Mutating an antibody Fv against Cas2

The site on the CRISPR-associated protein Cas2 from Rhizobiaceae posed a problem of mixed chemistry. Its helices and loops placed aliphatic and aromatic side chains beside acids, bases and exposed backbone, so a binder had to cover nonpolar surface while accommodating the polar groups around it. All structures and binding effects described here were computed, and none was tested experimentally.

Target sequence: MPPFILTFELVKKESAPLYRPLFRDLMRHGAHKYQLSCWLVNVANTAAEVHDYYQRFLLENDRLMVSELTHNHKHERYHKDTDSWIEANPPFR

Starting Fv: VH: QVQLQQPGAELVKPGASVKLSCKASGYTFTSSAMHWVKQRPGRGLEWIGRIYPEEGIIAYNEKFKSKATLTVDKPSSTAYMALSSLTSADSAVYYCARDQRGKDVNFDYWGQGTTLTVSS VL: QAVVTQESALTTSPGETVTLTCRSSTGAVADGYYANWVQEKPDHLFTGLIGGNNKRIPGVPARFSGSLIGDKAALTITGGQTEDEAIYFCALVGLQHTVFGGGTKLTVL

Here is the predicted structure of the unmutated complex.
């Protein structure tokens, strides 16, 4: 099951009620917020499917990019819960 | 013309394993996904899982994760489902169904089903 | 783990419009699912009708339409015909999981 990086730019504040379904769904899939507007999610899909699925929760002018996290990545070690999440949800390739 | 060919019946003994086949024709096998579905009388349909033949990505219903194993053989355009440790609860009709992998089109073509009988 | 509920049976007449519904135990269908509709005829003959909530699969008669109504998915048969007597399943497709409803037996008298 490949992990994915989701990054978005929302035209309204994240606290706006219209985004509640987005964050509820990310939490339901065990996604991990590792930076502002940056999440990791581990699901049995392609990046295109993950993008098209989460786009349903967004406004027309919101931006979303989805990319597969591969073994060829690097992050800062002081994000301990991020390291634990990636260890539990390792790259598919 | 899209066709999904499944054997009509399989008879196996409890505790054994079986590998059910679904031979696809009339489309590019690797551009679509294949789903597997269980039907028992009075129990409706249960989704077992889905495989993407090109990427090898598999999703399972948690209920079937220790029962079913999905594989493909790309050269023969054939999807397989192996069922292990068979019991009478596994007696059912099993279907393969195509998913064209757009946001809009799932389950457009179905095989005619394999009737699995688990009997002493 | 979602439970998908459909009417167990409905009766209609030729030429009438009938609507079948599909509900998720976890909330609105739009909150995480795409609805799909499948027809079962004797003898285990399954054909797809609707995908992605409202997209008719090529070759499906125009009298079949899909929609979301409130929290439910709906299949509407406008001007039903005797050959539409069948069992209709909805499937709610999430990101990595699919759940089938129990099916609606449609009788056309």
């Amino acid at each position: 099951m490949p992990p994915f990086i989701l990054t978005f730019e929302l035209v309204k504040k994240e606290s706006a009620p219209l985004y509640r379904p987005l964050f509820r769904d990310l939490m339901r899939h065990g996604a991990h917020k590792y930076q502002l507007s940056c999440w990791l999610v581990n699901v049995a899909n392609t990046a295109a499917e993950v993008h098209d699925y989460y786009q349903r929760f967004l406004l027309e002018n919101d931006r979303l990019m989805v990319s597969e996290l591969t073994h060829n990545h690097k992050h800062e070690r002081y994000h301990k819960d991020t390291d634990s999440w990636i260890e539990a949800n390792p790259p598919f390739r | 013309q899209v066709q999904l060919q499944q054997p009509g019946a399989e008879l196996v003994k409890p505790g054994a394993s079986v590998k059910l086949s679904c031979k696809a024709s009339g489309y590019t096998f690797t551009s679509s996904a294949m789903h597997w579905v269980k039907q028992r009388p009075g129990r409706g349909l249960e989704w077992i899982g889905r495989i993407y033949p090109e990427e090898g990505i598999i999703a399972y219903n948690e209920k079937f994760k220790s029962k079913a194993t999905l594989t493909v053989d790309k050269p023969s355009s054939t999807a397989y489902m192996a069922l292990s440790s068979l019991t009478s609860a596994d007696s059912a009709v099993y279907y393969c169904a195509r998913d064209q992998r757009g946001k809009d089109v799932n389950f457009d073509y179905w095989g005619q089903g394999t009737t699995l009988t688990v009997s002493s | 783990q979602a439970v998908v509920t459909q009417e167990s049976a409905l009766t209609t007449s030729p030429g009438e419009t009938v609507t079948l519904t599909c509900r998720s135990s976890t909330g609105a269908v739009a909150d995480g699912y795409y609805a799909n509709w499948v027809q079962e005829k004797p003898d285990h003959l399954f054909t797809g009708l609707i995908g992605g909530n409202n997209k008719r699969i090529p070759g499906v008669p125009a009298r079949f339409s899909g929609s979301l109504i409130g929290d439910k998915a709906a299949l509407t048969i406008t001007g039903g015909q005797t050959e539409d007597e069948a069992i209709y399943f909805c499937a709610l497709v999430g990101l990595q999981h699919t759940v089938f409803g129990g099916g609606t037996k449609l009788t056309v008298l």

HC and LC denote the binder's heavy and light chains, each numbered sequentially rather than by an antibody scheme. Every design was made from, and compared with, the best one so far, called the template.

In the starting model, CDR-H2 lay along target A44, N45, T46 and E49. CDR-L1 met target R24 and R56, while CDR-L3 rested against a patch that included target H29, V43, Y53 and Y54.

The mutation HC I57->T was predicted to be severely harmful. The CDR-H2 isoleucine had packed against target A44, N45 and F92, whereas the threonine design could not be placed reliably. A smaller, more polar side chain probably covered these loop residues poorly.

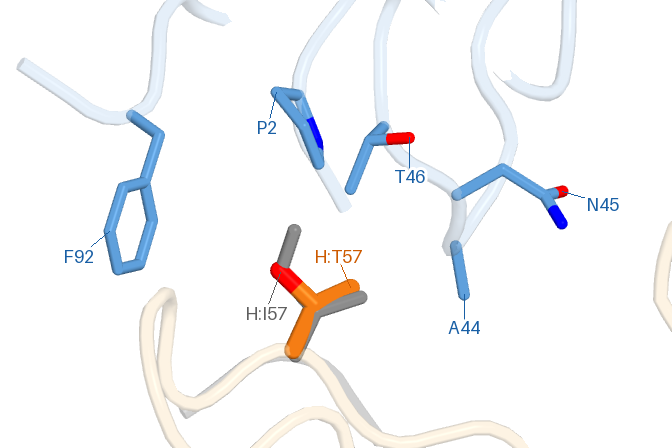
HC I57->T near target A44, N45 and F92, with the old side chain gray, the new one orange and target residues blue. Here and below, any dashes link polar atoms that lie close in one sampled model; the text goes by what most predictions agree on, which may be fewer bonds.

Together, HC I58->F and LC G32->V were predicted to be harmful. The isoleucine had only grazed target A44, and the glycine target D25, R28, Y53 and R56. Both positions gained bulk, but the resulting binding geometry was too uncertain to show whether either was crowded.

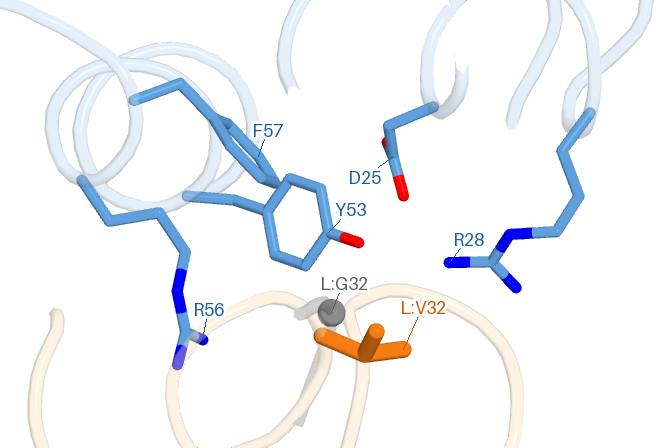
LC G32->V overlaid on the template's pose, near target D25, R28, Y53 and R56.

HC A33->R, in CDR-H1, was predicted to be helpful. Alanine had made no consistent contact, whereas arginine formed a salt bridge with target E49. Its length and positive charge apparently let an unused position engage this helical acid. The design became the template.

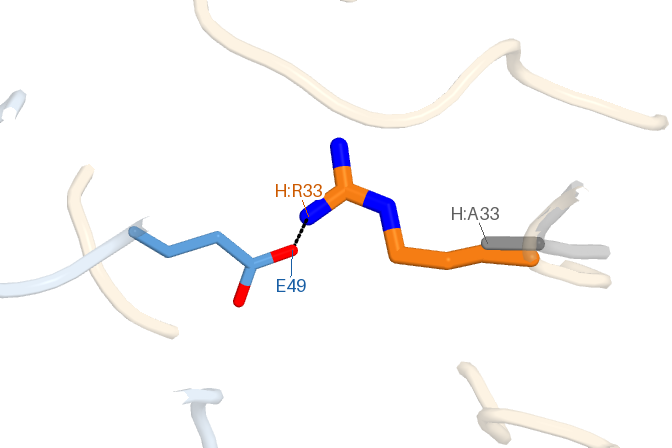
HC A33->R beside target E49.

The pairing of LC Y34->F with LC L95->M was predicted to be harmful. Phenylalanine still lay against target R56. Methionine kept the backbone hydrogen bond to target N45 and most of leucine's packing, exchanging N45 for V50. The missing hydroxyl or methionine's flexibility may have mattered, but these similar contacts offered no clear explanation.

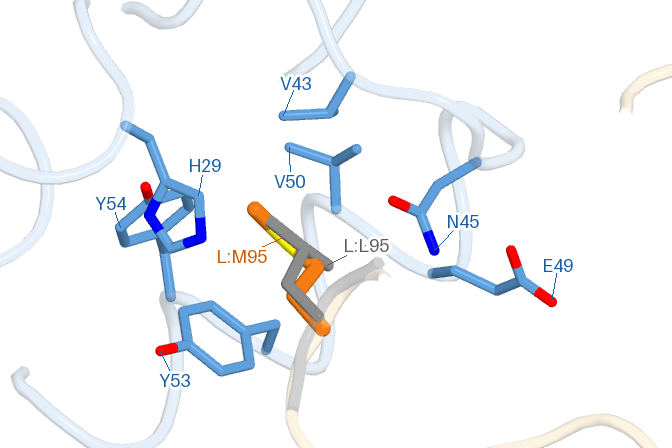
LC L95->M among target H29, V43, N45, V50, Y53 and Y54.

A design carrying LC Y33->K and LC L95->H was predicted to be very harmful. The tyrosine's backbone had hydrogen-bonded to target R56, and leucine had nestled among target H29, V43, N45, Y53 and Y54. No dependable complex emerged. Polar histidine may have suited that largely nonpolar patch poorly, although its effect was not isolated.

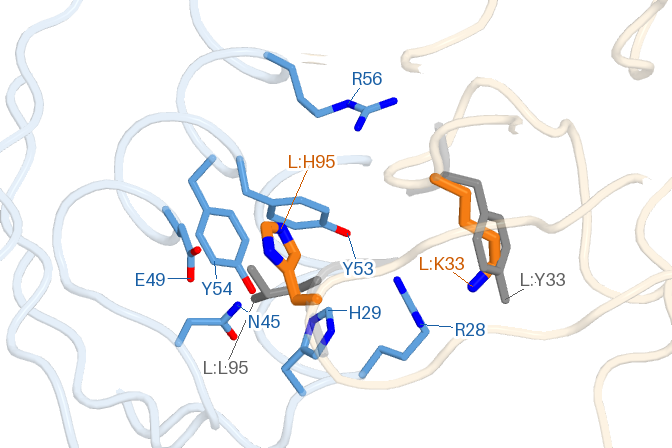
LC L95->H and LC Y33->K overlaid on the template's pose, near target H29, Y53, Y54 and R56.

On its own, LC L95->E was predicted to be severely harmful. Leucine's packing gave way to an uncertain binding arrangement. This single mutation showed the position's sensitivity directly, probably reflecting the cost of stripping water from a carboxylate to set it against valine and aromatic rings.

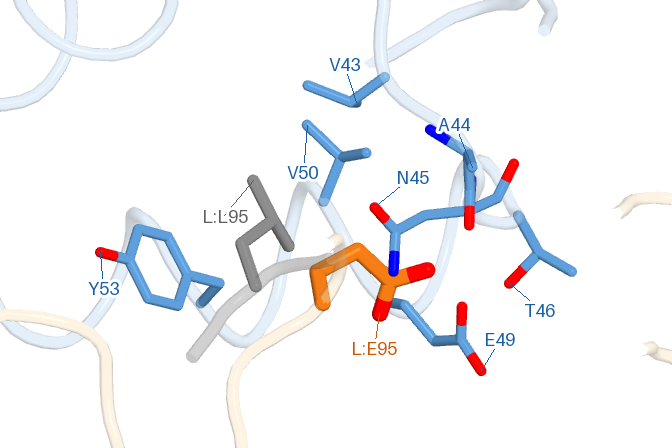
LC L95->E overlaid on the template's pose, near target V43, N45, E49 and Y53.

Combining HC Y52->I with LC L95->Y was predicted to be highly harmful. HC Y52 had packed against target T46 and E49 and hydrogen-bonded to the latter, while the mutant found no convincing placement. Isoleucine lacked the hydroxyl, and tyrosine may have been too large for leucine's niche, but their effects could not be separated.

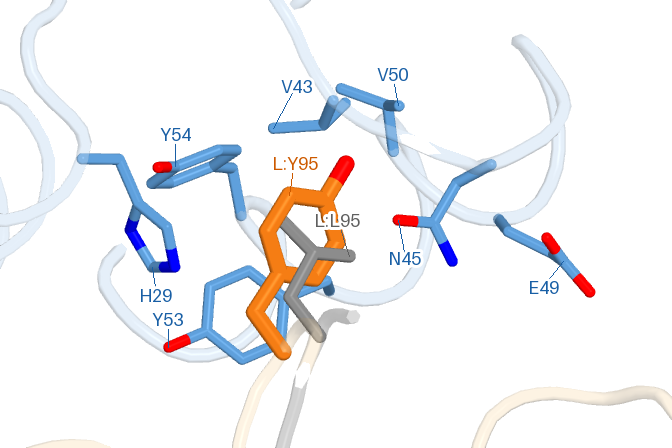
LC L95->Y among target H29, V43, Y53 and Y54.

In CDR-H3, HC G102->R was predicted to be harmless, leaving the design about level with the template. Neither residue contacted the target consistently, so the added charge apparently had no partner. The mutation was not retained.

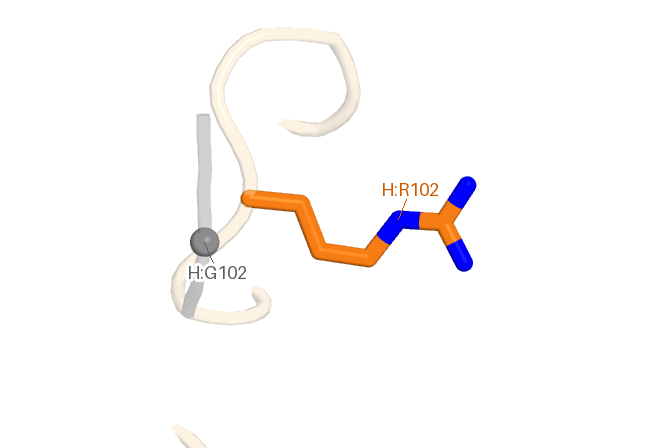
HC G102->R, with no target residue close enough to be drawn.

HC I58->Y with LC L95->M was predicted to be very harmful. Tyrosine, like isoleucine, only brushed target A44, and methionine kept leucine's contacts while adding target V50. The contacts therefore did not explain the loss, and touching more of the target was no guarantee of improvement.

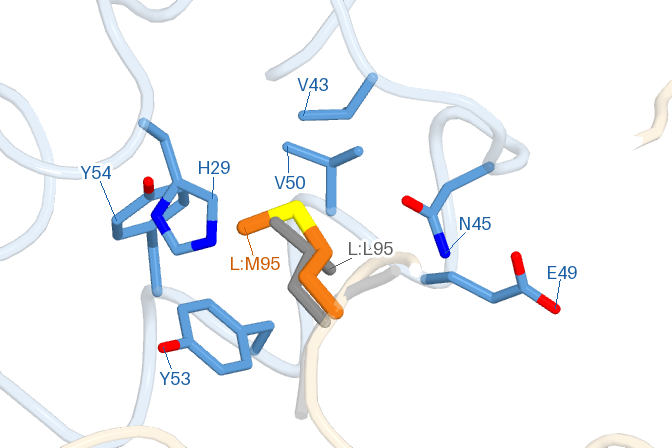
LC L95->M near target V43, N45, V50, Y53 and Y54.

The adjacent CDR-L1 mutations LC Y33->E and LC Y34->Q were predicted to be helpful. Glutamine preserved the packing against target R56 and added a hydrogen bond to it, while glutamate made no consistent contact. Backbone bonding to that arginine moved from LC A30 and Y33 to LC G32. An amide oxygen was a plausible partner for the guanidinium group, but the gain belonged to the pair, and both entered the template.

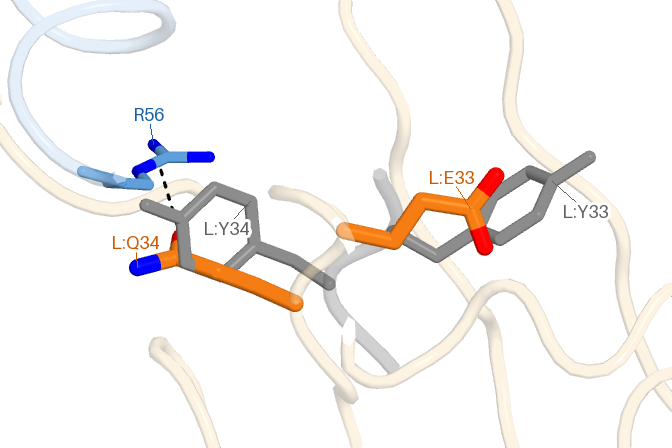
LC Y34->Q and LC Y33->E with target R56.

LC Q96->E, in CDR-L3, was predicted to be harmful. Both residues packed against target V43 and hydrogen-bonded to the backbone of target A44, so the contacts left the difference unexplained. Partly burying a charge in place of a neutral amide was one possible cost.

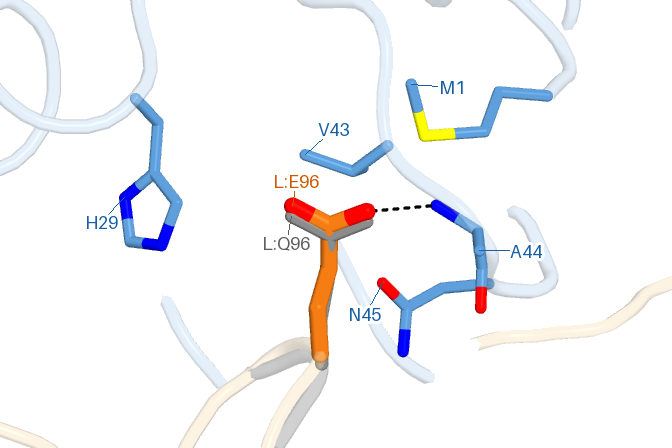
LC Q96->E near target V43, A44 and N45.

The mutation LC G94->A was predicted to be harmful. Glycine's glancing contact with target Y53 disappeared, as did the bond from the LC G32 backbone to target R56. The added methyl group may have altered CDR-L3 and displaced the neighboring loop.

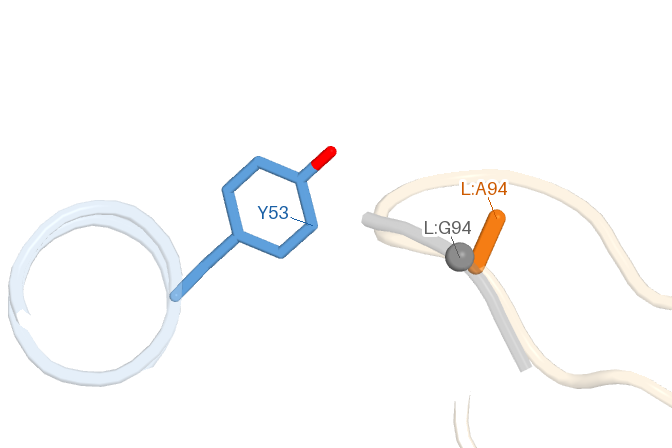
LC G94->A with target Y53.

Introduced together, LC D31->R and LC L95->V were predicted to be severely harmful. Aspartate had lightly touched target P21 and F57, and leucine had rested against target H29, V43, N45 and Y53. The new complex could not be modeled with confidence. Charge reversal, valine's shorter reach or both could have been responsible.

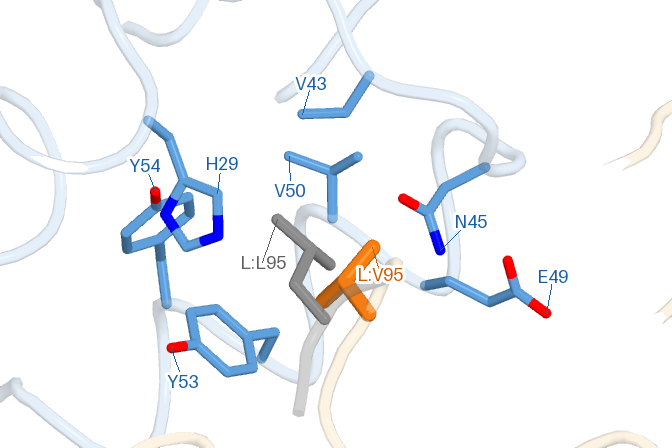
LC L95->V overlaid on the template's pose, near target H29, V43, N45 and Y53.

LC Q96->N was predicted to be highly harmful. Asparagine lost both the packing against target V43 and the hydrogen bond to the target A44 backbone, merely skimming target H29 and N45. Since it offered the same amide on a chain one methylene shorter, reach appeared important.

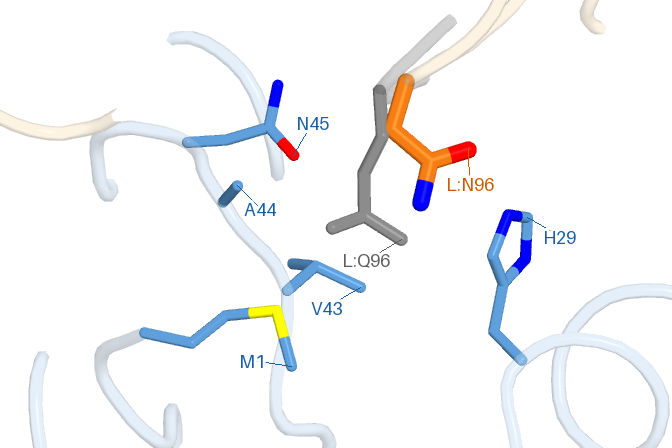
LC Q96->N near target H29, V43, A44 and N45.

The design with HC Y52->N and HC D108->L was predicted to be helpful. Asparagine gave up tyrosine's packing and hydrogen bond, only grazing target T46 and E49, while HC E55 gained a salt bridge with target R93. HC position 108, in CDR-H3, had no consistent target contact before or after. The loops may have settled more favorably, though neither mutation could be credited alone. Both were carried forward.

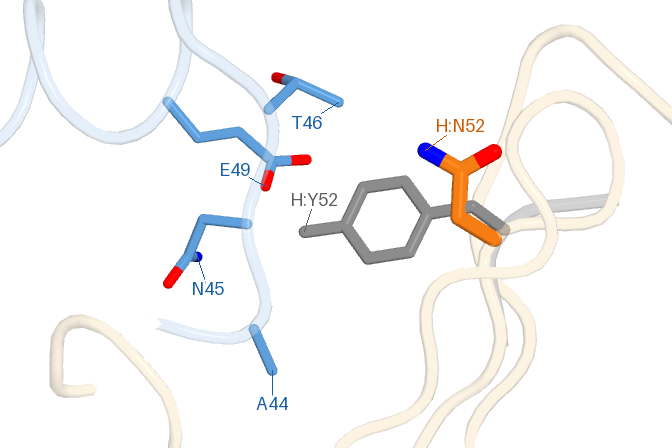
HC Y52->N near target T46 and E49.

LC G94->Q combined with LC L95->S was predicted to be very harmful. Glycine had skimmed target Y53 and leucine had covered the adjoining patch, but the mutant had no well-defined position on the target. Lost glycine flexibility and lost nonpolar bulk were both plausible causes.

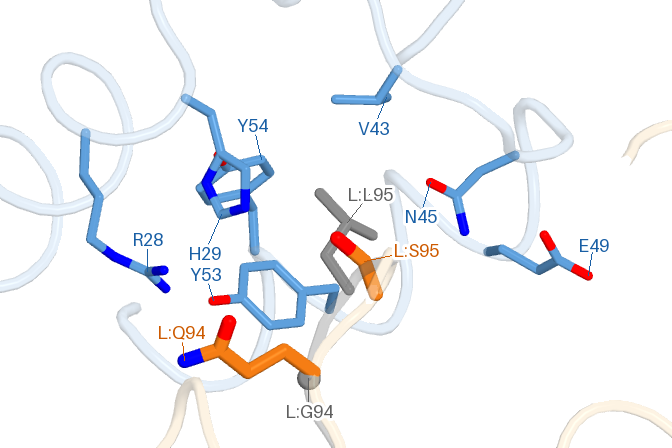
LC L95->S and LC G94->Q overlaid on the template's pose, near target H29, V43, Y53 and Y54.

LC G32->S was predicted to be harmless, with no clear net change. Serine lost glycine's backbone bond to target R56 and made only light contacts. The HC K103 backbone bond to target R56, the HC E55 bridge to target R93 and LC L95 packing against target Y54 also disappeared. In possible compensation, HC N52 hydrogen-bonded to target E49 and HC E55 packed against target T46. The template kept its glycine.

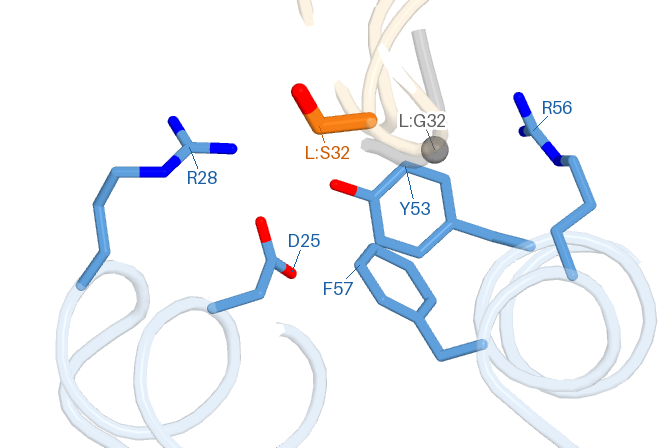
LC G32->S near target D25, R28, Y53, R56 and F57.

Jointly, HC N52->D and LC L95->I were predicted to be harmful. Aspartate brought a negative charge close to target E49, while isoleucine traded packing against target N45 for V50. LC E33 gained a salt bridge with target R28, and LC Q96 gained packing against target A44. Charge repulsion, altered branching or both may have outweighed these additions.

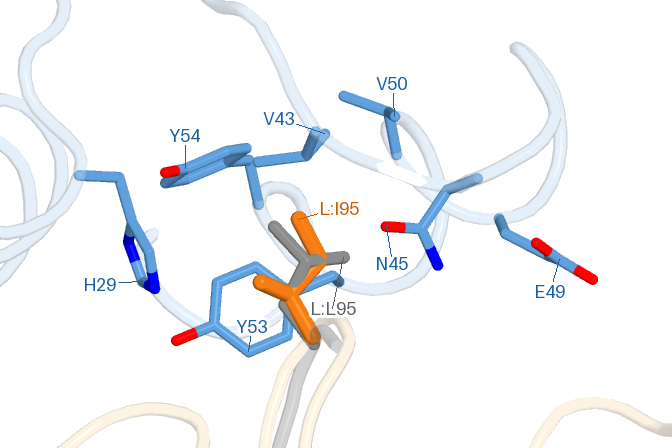
LC L95->I among target H29, V43, V50, Y53 and Y54.

The best design overall carried HC A33->R, Y52->N and D108->L with LC Y33->E and Y34->Q. It was predicted to be far better than the starting Fv, and its interface was modeled with confidence.

Final Fv: VH: QVQLQQPGAELVKPGASVKLSCKASGYTFTSSRMHWVKQRPGRGLEWIGRINPEEGIIAYNEKFKSKATLTVDKPSSTAYMALSSLTSADSAVYYCARDQRGKDVNFLYWGQGTTLTVSS VL: QAVVTQESALTTSPGETVTLTCRSSTGAVADGEQANWVQEKPDHLFTGLIGGNNKRIPGVPARFSGSLIGDKAALTITGGQTEDEAIYFCALVGLQHTVFGGGTKLTVL

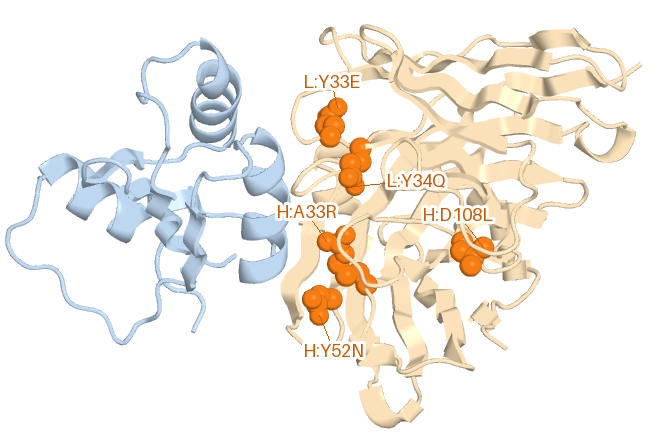
The final complex, with the target pale blue, the binder pale orange and side chains that differ from the start as orange spheres.

Overall, the predictions favored well-fitted nonpolar anchors: leucine at LC 95 against target H29, V43, N45, Y53 and Y54, and isoleucine at HC 57 against target P2, A44, N45, T46 and F92. Beside them, LC 96 was best served by a long, neutral amide, which joined HC R50 in bonding to the target A44 backbone. Complementary charges flanked these anchors, with HC R33 meeting target E49 and HC E55 meeting target R93. Target R56 was held by LC Q34 and the backbones of LC G32 and HC K103, with that lysine also engaging target D52 and Q55.

The predictions disfavored threonine at HC 57, an acid at LC 95 or 96, a shorter amide at LC 96 and loss of glycine at LC 94. Every design that replaced LC L95 fared worse, although most carried a second mutation. On the weaker evidence of paired mutations, they also argued against aromatic residues at HC 58 and an acid at HC 52 beside target E49.